# Substitutions in a minibinder against the sulfurtransferase GlpE

A loop arginine stood out in the site on GlpE, a thiosulfate sulfurtransferase from Pseudomonadota: it both paired with acidic side chains of the 67-residue minibinder and lay against one of its aromatic rings.

Target sequence: MTKKTYAGDLTPQQTWDMLSEFPKAQLIDVRTNAEFVYVGNPDLSALNKEVVQVYWQVFPAMDVNSDFIAEIGETISDKETPLLLICRSGVRSLYAAEALTAAGYKECYNIAGGFEGDKNPQGHRGGVNGWKVAGLPWKQG

Starting design: QSLPEPAQRFKELTEFAINEVPGRDPKLFAELMDLVFDFIDESAGAGKKEKKRPFQEFFAKFERALQ

The predicted pose of the binder on its target:
């Protein structure tokens, strides 16, 4: 148990339930700004929350954001805060959850399938899993 | 800031897709942006069994989509 590198994976619905149940829980979107704008992003207004947006990798070179931990700390300094990390498919947000856990955040969850979900056998997203497939609120534009 | 040559071209192609394509060809826009976002997602795979995805593979896919 003490060897875990992050708190675990949650489905989008489990994430919504946690955000609803725990006033301090925060959703962190680690996608690029272009993804946030042009694909769309979670809409937490029904819960009176805002998505915390801090990119994991810096467009266009895609280097890891060396300020990632510090930027999260500016918004969420209490390391007991439950953090739910989302990206496109769950890969970047897994690395982000691990980095935040190493920095002392106690409850960092990765959202399985991310915002757009995994590709199906034909290579298309949006039909398998993810925030959009779960039917959760989101906005675009 | 000075960007490495492949990253500068990636930025330029992404900006071209965003700024020049949606009004003329929305279907192509969706295809091009899907290529951009897949490259971004795949570049997160440092240390994976897969090789780092070179920018050149992305450039070939992007140019092919424009044909």
């Amino acid at each position: 148990m003490t060897k875990k590198t992050y708190a675990g994976d949650l489905t989008p619905q489990q994430t919504w339930d946690m955000l609803s149940e725990f006033p301090k829980a925060q959703l962190i979107d680690v996608r690029t700004n272009a993804e946030f704008v042009y694909v769309g992003n979670p809409d937490l207004s029904a819960l009176n929350k805002e998505v915390v947006q801090v990119y994991w990798q810096v467009f266009p070179a895609m280097d890891v954001n060396s300020d990632f931990i510090a930027e999260i700390g500016e918004t969420i300094s209490d390391k007991e805060t439950p953090l739910l990390l989302i990206c496109r498919s769950g890969v970047r947000s897994l690395y982000a959850a691990e980095a935040l856990t190493a920095a002392g955040y106690k409850e960092c969850y990765n959202i399985a399938g991310g915002f757009e979900g995994d590709k199906n056998p034909q290579g298309h997203r949006g039909g398998v899993n993810g925030w959009k497939v779960a039917g959760l609120p989101w906005k675009q534009g | 800031q000075s960007l490495p040559e492949p990253a500068q071209r990636f930025k330029e192609l992404t900006e071209f897709a965003i700024n020049e394509v949606p009004g003329r060809d929305p279907k192509l826009f969706a295809e091009l942006m899907d290529l951009v976002f897949d490259f971004i997602d795949e570049s997160a795979g440092a240390g994976k069994k897969e090789k780092k995805r070179p920018f050149q593979e992305f450039f070939a896919k992007f140019e092919r989509a424009l044909q």

The binder's second helix crossed this arginine, Arg88, while its first helix covered target Phe59 and Pro60. All structures and binding effects described here were predicted by computation, and none was measured experimentally.

## 1. Phe37Ala

Binder Phe37, in helix 2, rested against target Ala34, Glu35, Tyr38, Val39 and Arg88. With alanine there, the variant ranked far lower than the starting design. No reliable binding pose emerged, probably because a methyl group could not cover the same surface as the ring.

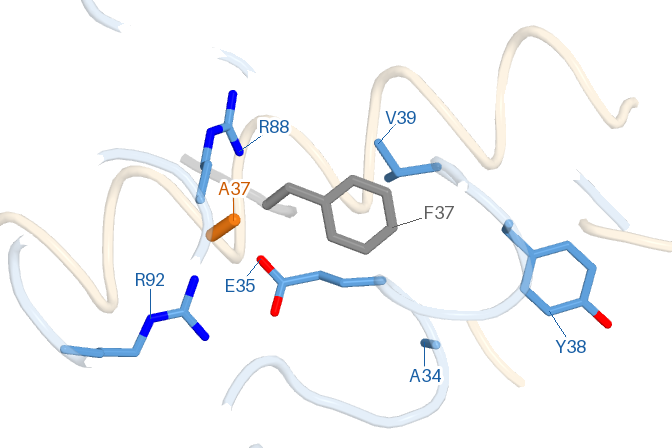
Phe37Ala, with the old side chain gray, the new one orange, and target residues including Tyr38 and Arg88 blue. Here and below, any dashes link polar atoms that lie close in one sampled model; some don't hold up in repeat predictions, and the text doesn't count them.

## 2. Phe29Tyr/Asp34Thr/Asp41Ser/Glu42Ile

In helix 2, Asp34 formed a salt bridge with target Arg88, while Asp41 touched that arginine, hydrogen-bonded to target Ser89 and paired with Arg92 and Arg125. Binder Phe29 and Glu42 grazed target Tyr38 and Lys119, respectively. These substitutions were expected to hurt greatly. The binder could not be placed confidently, plausibly because it had lost acids facing a basic patch.

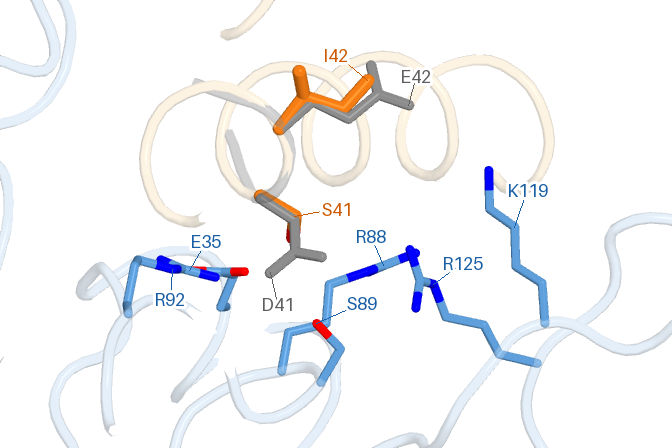
Asp41Ser/Glu42Ile, overlaid on the earlier pose, near target Arg92, Lys119 and Arg125.

## 3. Asp41His

This step changed only Asp41, the partner of target Ser89, Arg92 and Arg125. Histidine ranked far lower. No dependable pose remained, suggesting that a mostly neutral ring could not replace a carboxylate among arginines.

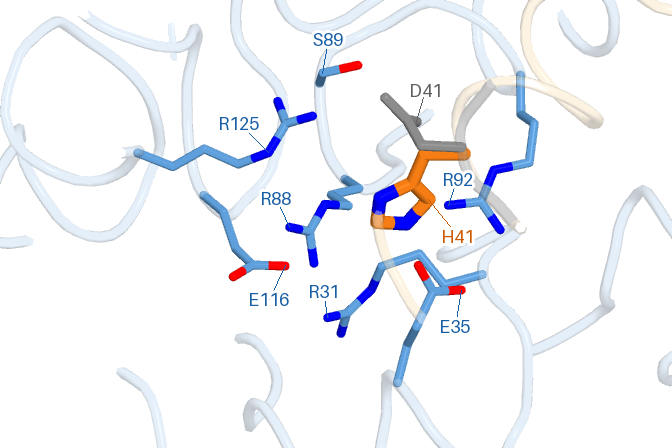
Asp41His, overlaid on the earlier pose, near target Ser89, Arg92 and Arg125.

## 4. Phe10Ile/Phe37Tyr/Asp41Leu/Ala46Leu

Phe10, in helix 1, lay against target Phe59 and Pro60, and the binder's loop residue Ala46 brushed target Tyr95. Replacing them along with Phe37 and Asp41, both against target Arg88, ranked far lower. The pose was uncertain; losing the aspartate may have sufficed, although its share was not isolated.

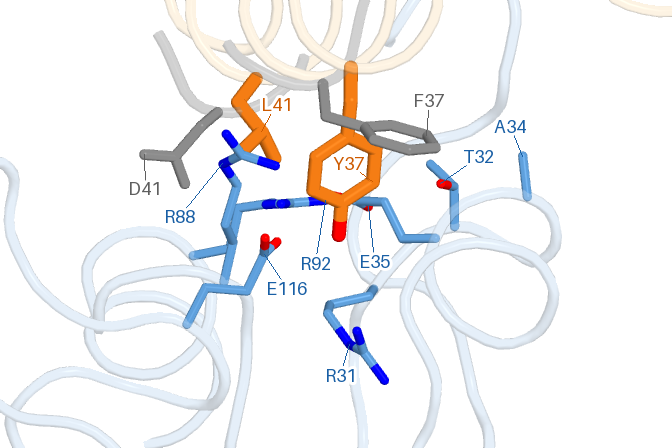
Phe37Tyr/Asp41Leu, overlaid on the earlier pose, near target Glu35, Arg88 and Arg92.

## 5. Phe37Val

Valine replaced the binder ring that met target Tyr38, Val39 and Arg88. It was expected to hurt severely. The lack of a convincing pose implied that a short, branched hydrophobic group could not supply phenylalanine's reach.

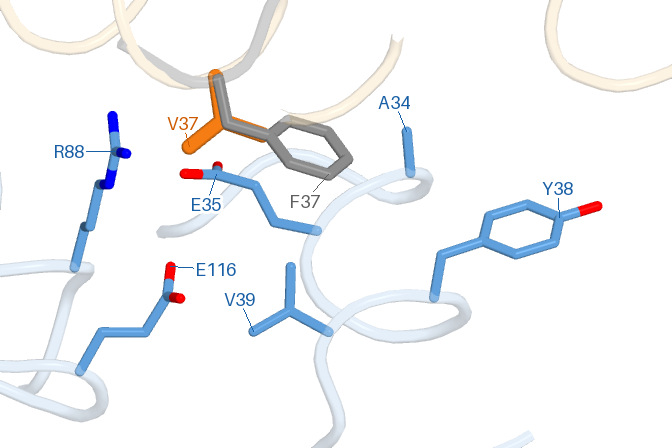
Phe37Val beside target Tyr38, Val39 and Arg88.

## 6. Ile18Glu

Ile18, in helix 1, leaned on target Tyr38. The glutamate variant ranked far lower. It had no trustworthy pose, perhaps because a charge was costly in this nonpolar setting.

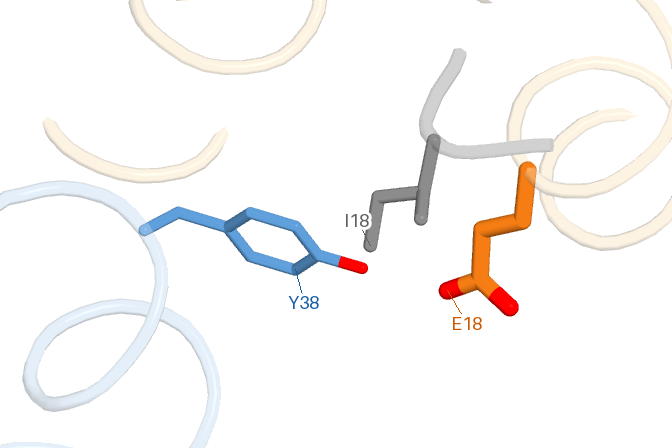
Ile18Glu beside target Tyr38.

## 7. Lys11Ile

Binder Lys11, also in helix 1, contacted target Pro60. Isoleucine was expected to hurt substantially. No reliable contacts were available to explain this, though the position may favor a flexible, polar-tipped side chain over a β-branched one.

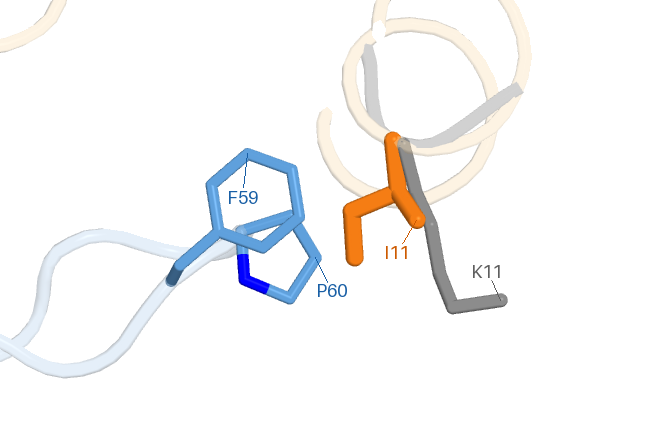
Lys11Ile, overlaid on the earlier pose, near target Phe59 and Pro60.

## 8. Ala7Tyr/Ile18Ser/Phe37Trp/Asp41Tyr

In helix 1, Ala7 sat against target Pro60 and Ala61, and Ile18 against target Tyr38; binder Phe37 and Asp41 both met target Arg88. The combination ranked far lower. Its placement was unresolved, possibly reflecting crowding by larger rings and the loss of charge.

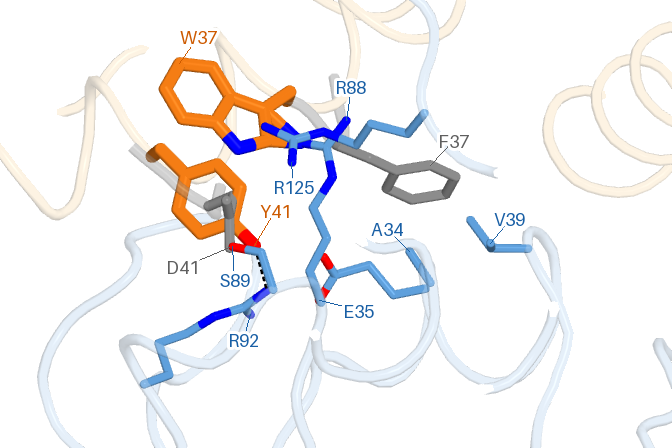
Phe37Trp/Asp41Tyr near target Val39, Arg88 and Arg92.

## 9. Lys11Gln/Ile18Leu/Lys27Glu/Lys48Ser

Binder Lys11 and Ile18 touched target Pro60 and Tyr38, respectively, whereas Lys27 in helix 2 and Lys48 in helix 3 had no lasting contacts. The ranking was essentially unchanged, and the starting sequence remained the working design. Gln11 lay against target Phe59 and Pro60, but Leu18 held no stable contact. Binder Asp34 and Ser43 lost their bonds to target Arg88 and Gln57. The Ile18 contact thus seemed dispensable, pointing to charge as the problem in step 6.

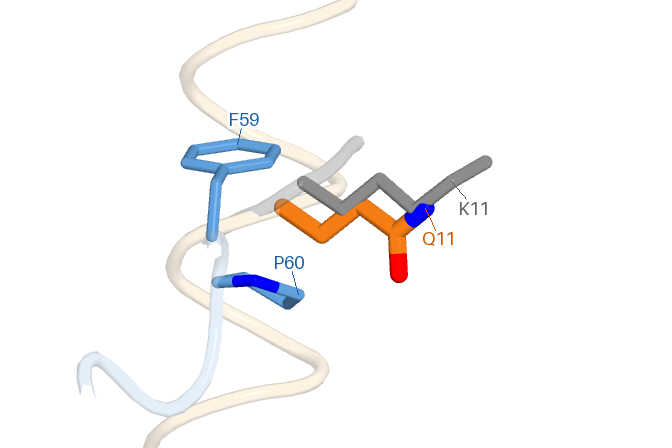
Lys11Gln beside target Phe59 and Pro60.

## 10. Glu50Ala

Glu50, in helix 3, made no persistent contact with GlpE. Alanine ranked higher and entered the working design. It only brushed target Gln57 and Met62, but binder Gly45 gained a backbone hydrogen bond to Gln57. A smaller, uncharged side chain may have let the neighboring loop settle closer.

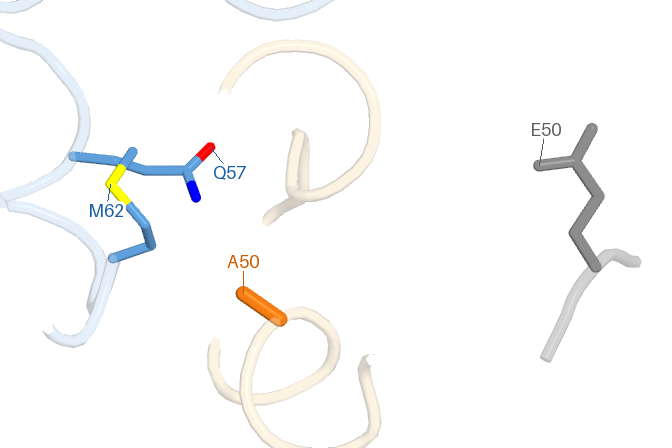
Glu50Ala near target Gln57 and Met62, with the old binder overlaid on the new pose.

## 11. Ser43Thr

Ser43, at the end of helix 2, made a backbone hydrogen bond to target Gln57 and touched Met62. Threonine was expected to hurt and was not kept. It barely reached either residue, suggesting that the added methyl group fitted poorly in this particular background.

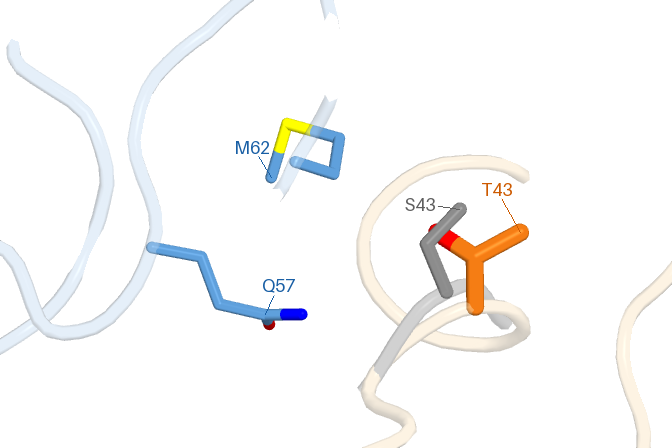
Ser43Thr beside target Gln57 and Met62.

## 12. Pro22Glu/Ser43Thr/Lys52Ala/Pro54Leu

Of these binder residues, only Ser43 steadily engaged the target, at Gln57 and Met62; Pro22 lay in helix 1, and Lys52 and Pro54 in helix 3. The variant ranked higher, and all four substitutions were carried forward.

Thr43 now hydrogen-bonded to target Gln57 and rested on Met62, which binder Phe10 also reached, while Glu22 grazed target Tyr38. Binder Lys51 gained a hydrogen bond to the target's Ala61 backbone and a salt bridge with Asp63. In exchange, binder Gly45 lost its bonds to target Trp56 and Gln57, and Ala46 its packing on target Tyr95. Removing helical prolines may have repositioned the helices, but no single substitution could be credited.

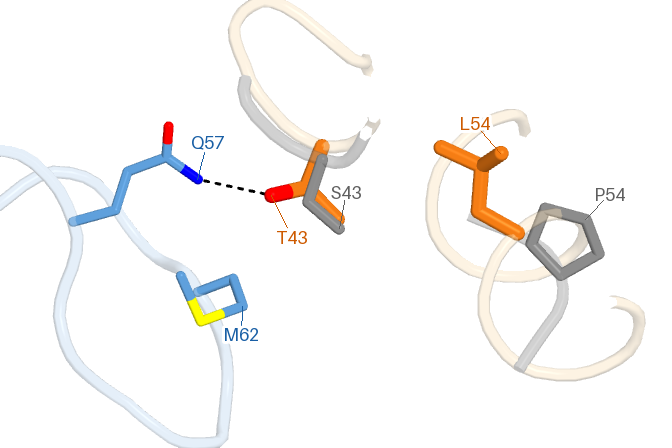
Ser43Thr/Pro54Leu with target Gln57 and Met62.

## 13. Phe10Met

Binder Phe10 now covered target Phe59, Pro60 and Met62. Methionine ranked about level and was not adopted. It retained Phe59 and Pro60; binder Lys11 left Phe59, but Val36 and Ile40 reached it, and binder Phe39 met target Met62. This repacking apparently compensated for the ring.

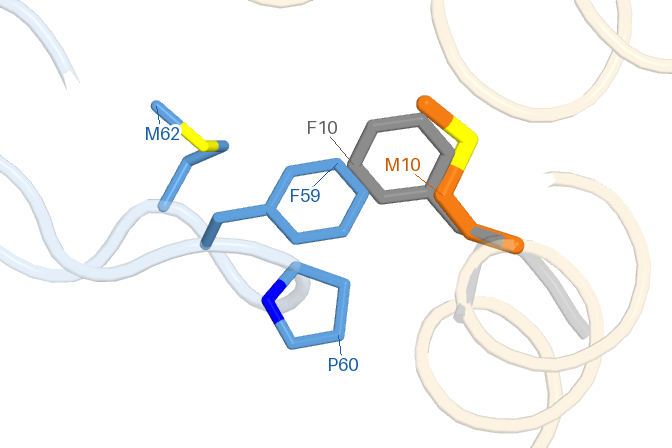
Phe10Met beside target Phe59, Pro60 and Met62.

## 14. Glu22Arg/Glu31Arg/Thr43Ser/Arg64Lys

Binder Glu22 skimmed target Tyr38, and Thr43 engaged target Gln57 and Met62; Glu31 in helix 2 and Arg64 in helix 3 lacked stable contacts. The set was expected neither to help nor to hurt, so the working design stood. Arg22 settled against Tyr38 and Ser43 kept the Gln57 bond, while binder Phe37 and Ala44 lost target Tyr38 and Val91, respectively. Gains and losses may have balanced.

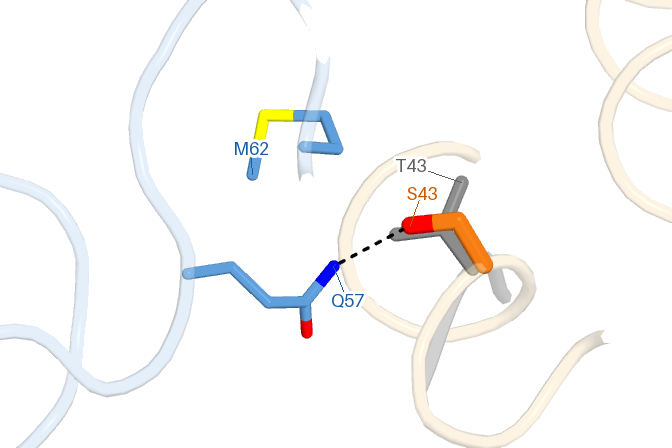
Thr43Ser beside target Gln57 and Met62.

## 15. Ala7Val/Phe10Val/Phe37Lys/Asp41Trp

Binder Ala7 and Phe10 bordered target Pro60, while Phe37 and Asp41 adjoined target Arg88. Replacing them together ranked far lower. No credible pose was found, plausibly because a positive charge was added, and a negative one removed, beside the arginines.

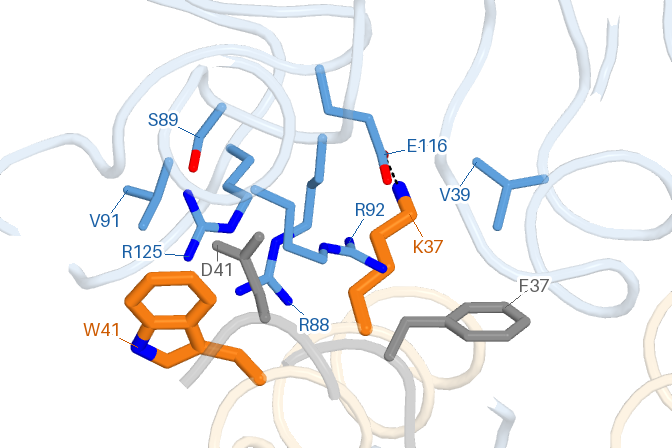
Phe37Lys/Asp41Trp near target Arg88, Arg92 and Arg125.

## 16. Pro6Leu

Pro6, early in helix 1, had no sustained contact with the target. Leucine was expected to help and joined the working design. It made no steady contact either, and binder Leu3 lost its packing on target Pro60. The contacts did not explain the gain, though leucine may have favored a more regular helix.

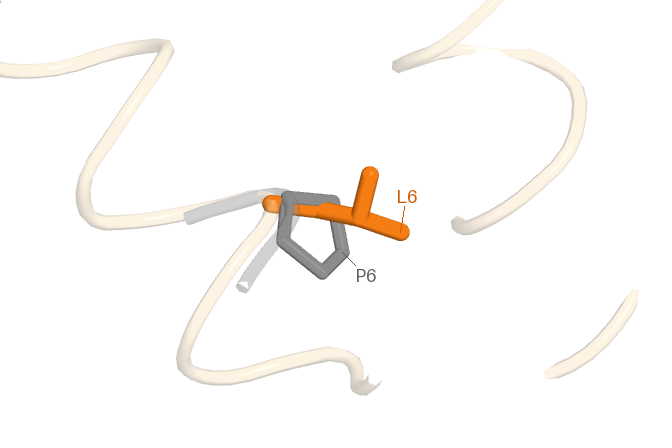
Pro6Leu, with no target residue near enough to be drawn.

## 17. Ala7Gly/Phe10Arg/Phe37Tyr/Ala44Leu

Ala44, in a binder loop, nestled against target Val91, Arg92 and Tyr95. It changed together with Ala7 and Phe10, on target Pro60, and Phe37, on target Arg88. The result ranked far lower. Without a secure pose, crowding and added polarity at packed positions remained only possible causes.

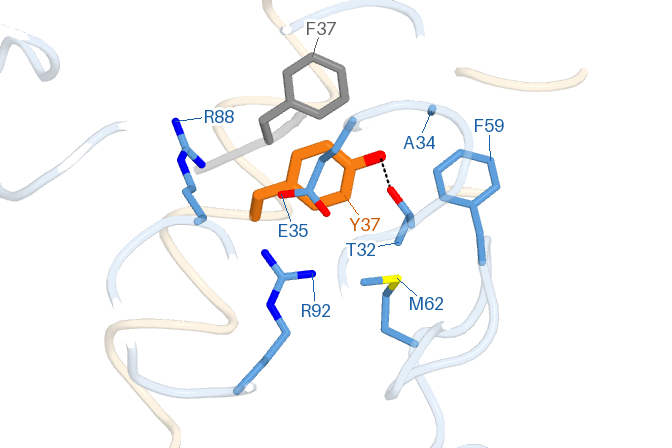
Phe37Tyr near target Ala34, Glu35 and Arg88.

## 18. Asp41Lys

Lysine reversed the charge of binder Asp41, which had bridged target Arg92 and Arg125. This was expected to hurt greatly. No well-defined pose survived, consistent with repulsion from the arginines.

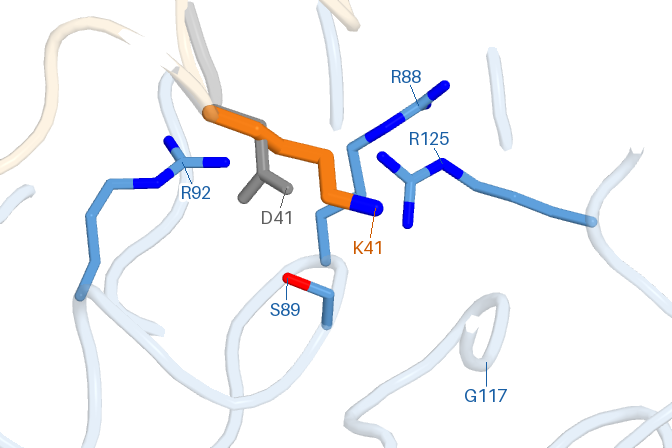
Asp41Lys, overlaid on the earlier pose, near target Arg88, Arg92 and Arg125.

## The final design and the preferences of the site

The best design, from step 16, carried Pro6Leu/Pro22Glu/Ser43Thr/Glu50Ala/Lys52Ala/Pro54Leu. It ranked far higher than the start, with a confidently predicted interface.

Final sequence: QSLPELAQRFKELTEFAINEVEGRDPKLFAELMDLVFDFIDETAGAGKKAKARLFQEFFAKFERALQ

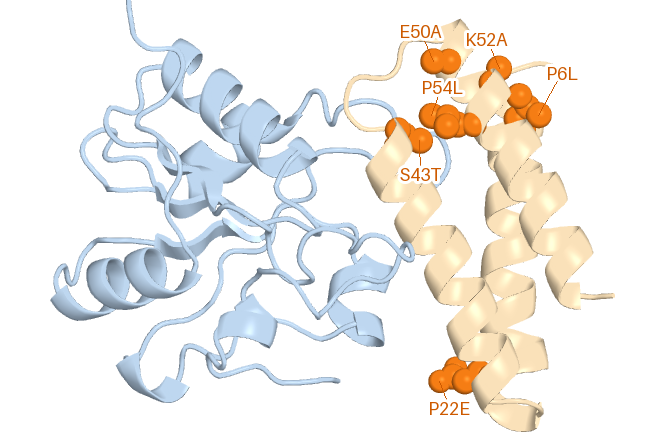
The final complex, with the target pale blue, the binder pale orange, and side chains that differ from the start as orange spheres.

The predictions favored a binder with phenylalanine at 37, spanning Arg88 and the adjacent target helix, and aspartate at 41, supported by Asp34 and Asp38 against the basic patch. Over target Phe59 and Pro60, they accepted phenylalanine or methionine at binder position 10, and lysine or, in combination, glutamine at 11. At 43, the choice between serine and threonine depended on context and appeared to follow the hydrogen bond to target Gln57.

At the binder's margins, they favored alanine at 50 and replacement of helical prolines, isolated only for Pro6Leu. They disfavored small side chains at 37, glutamate at 18, isoleucine at 11, and every variant that gave up Asp41.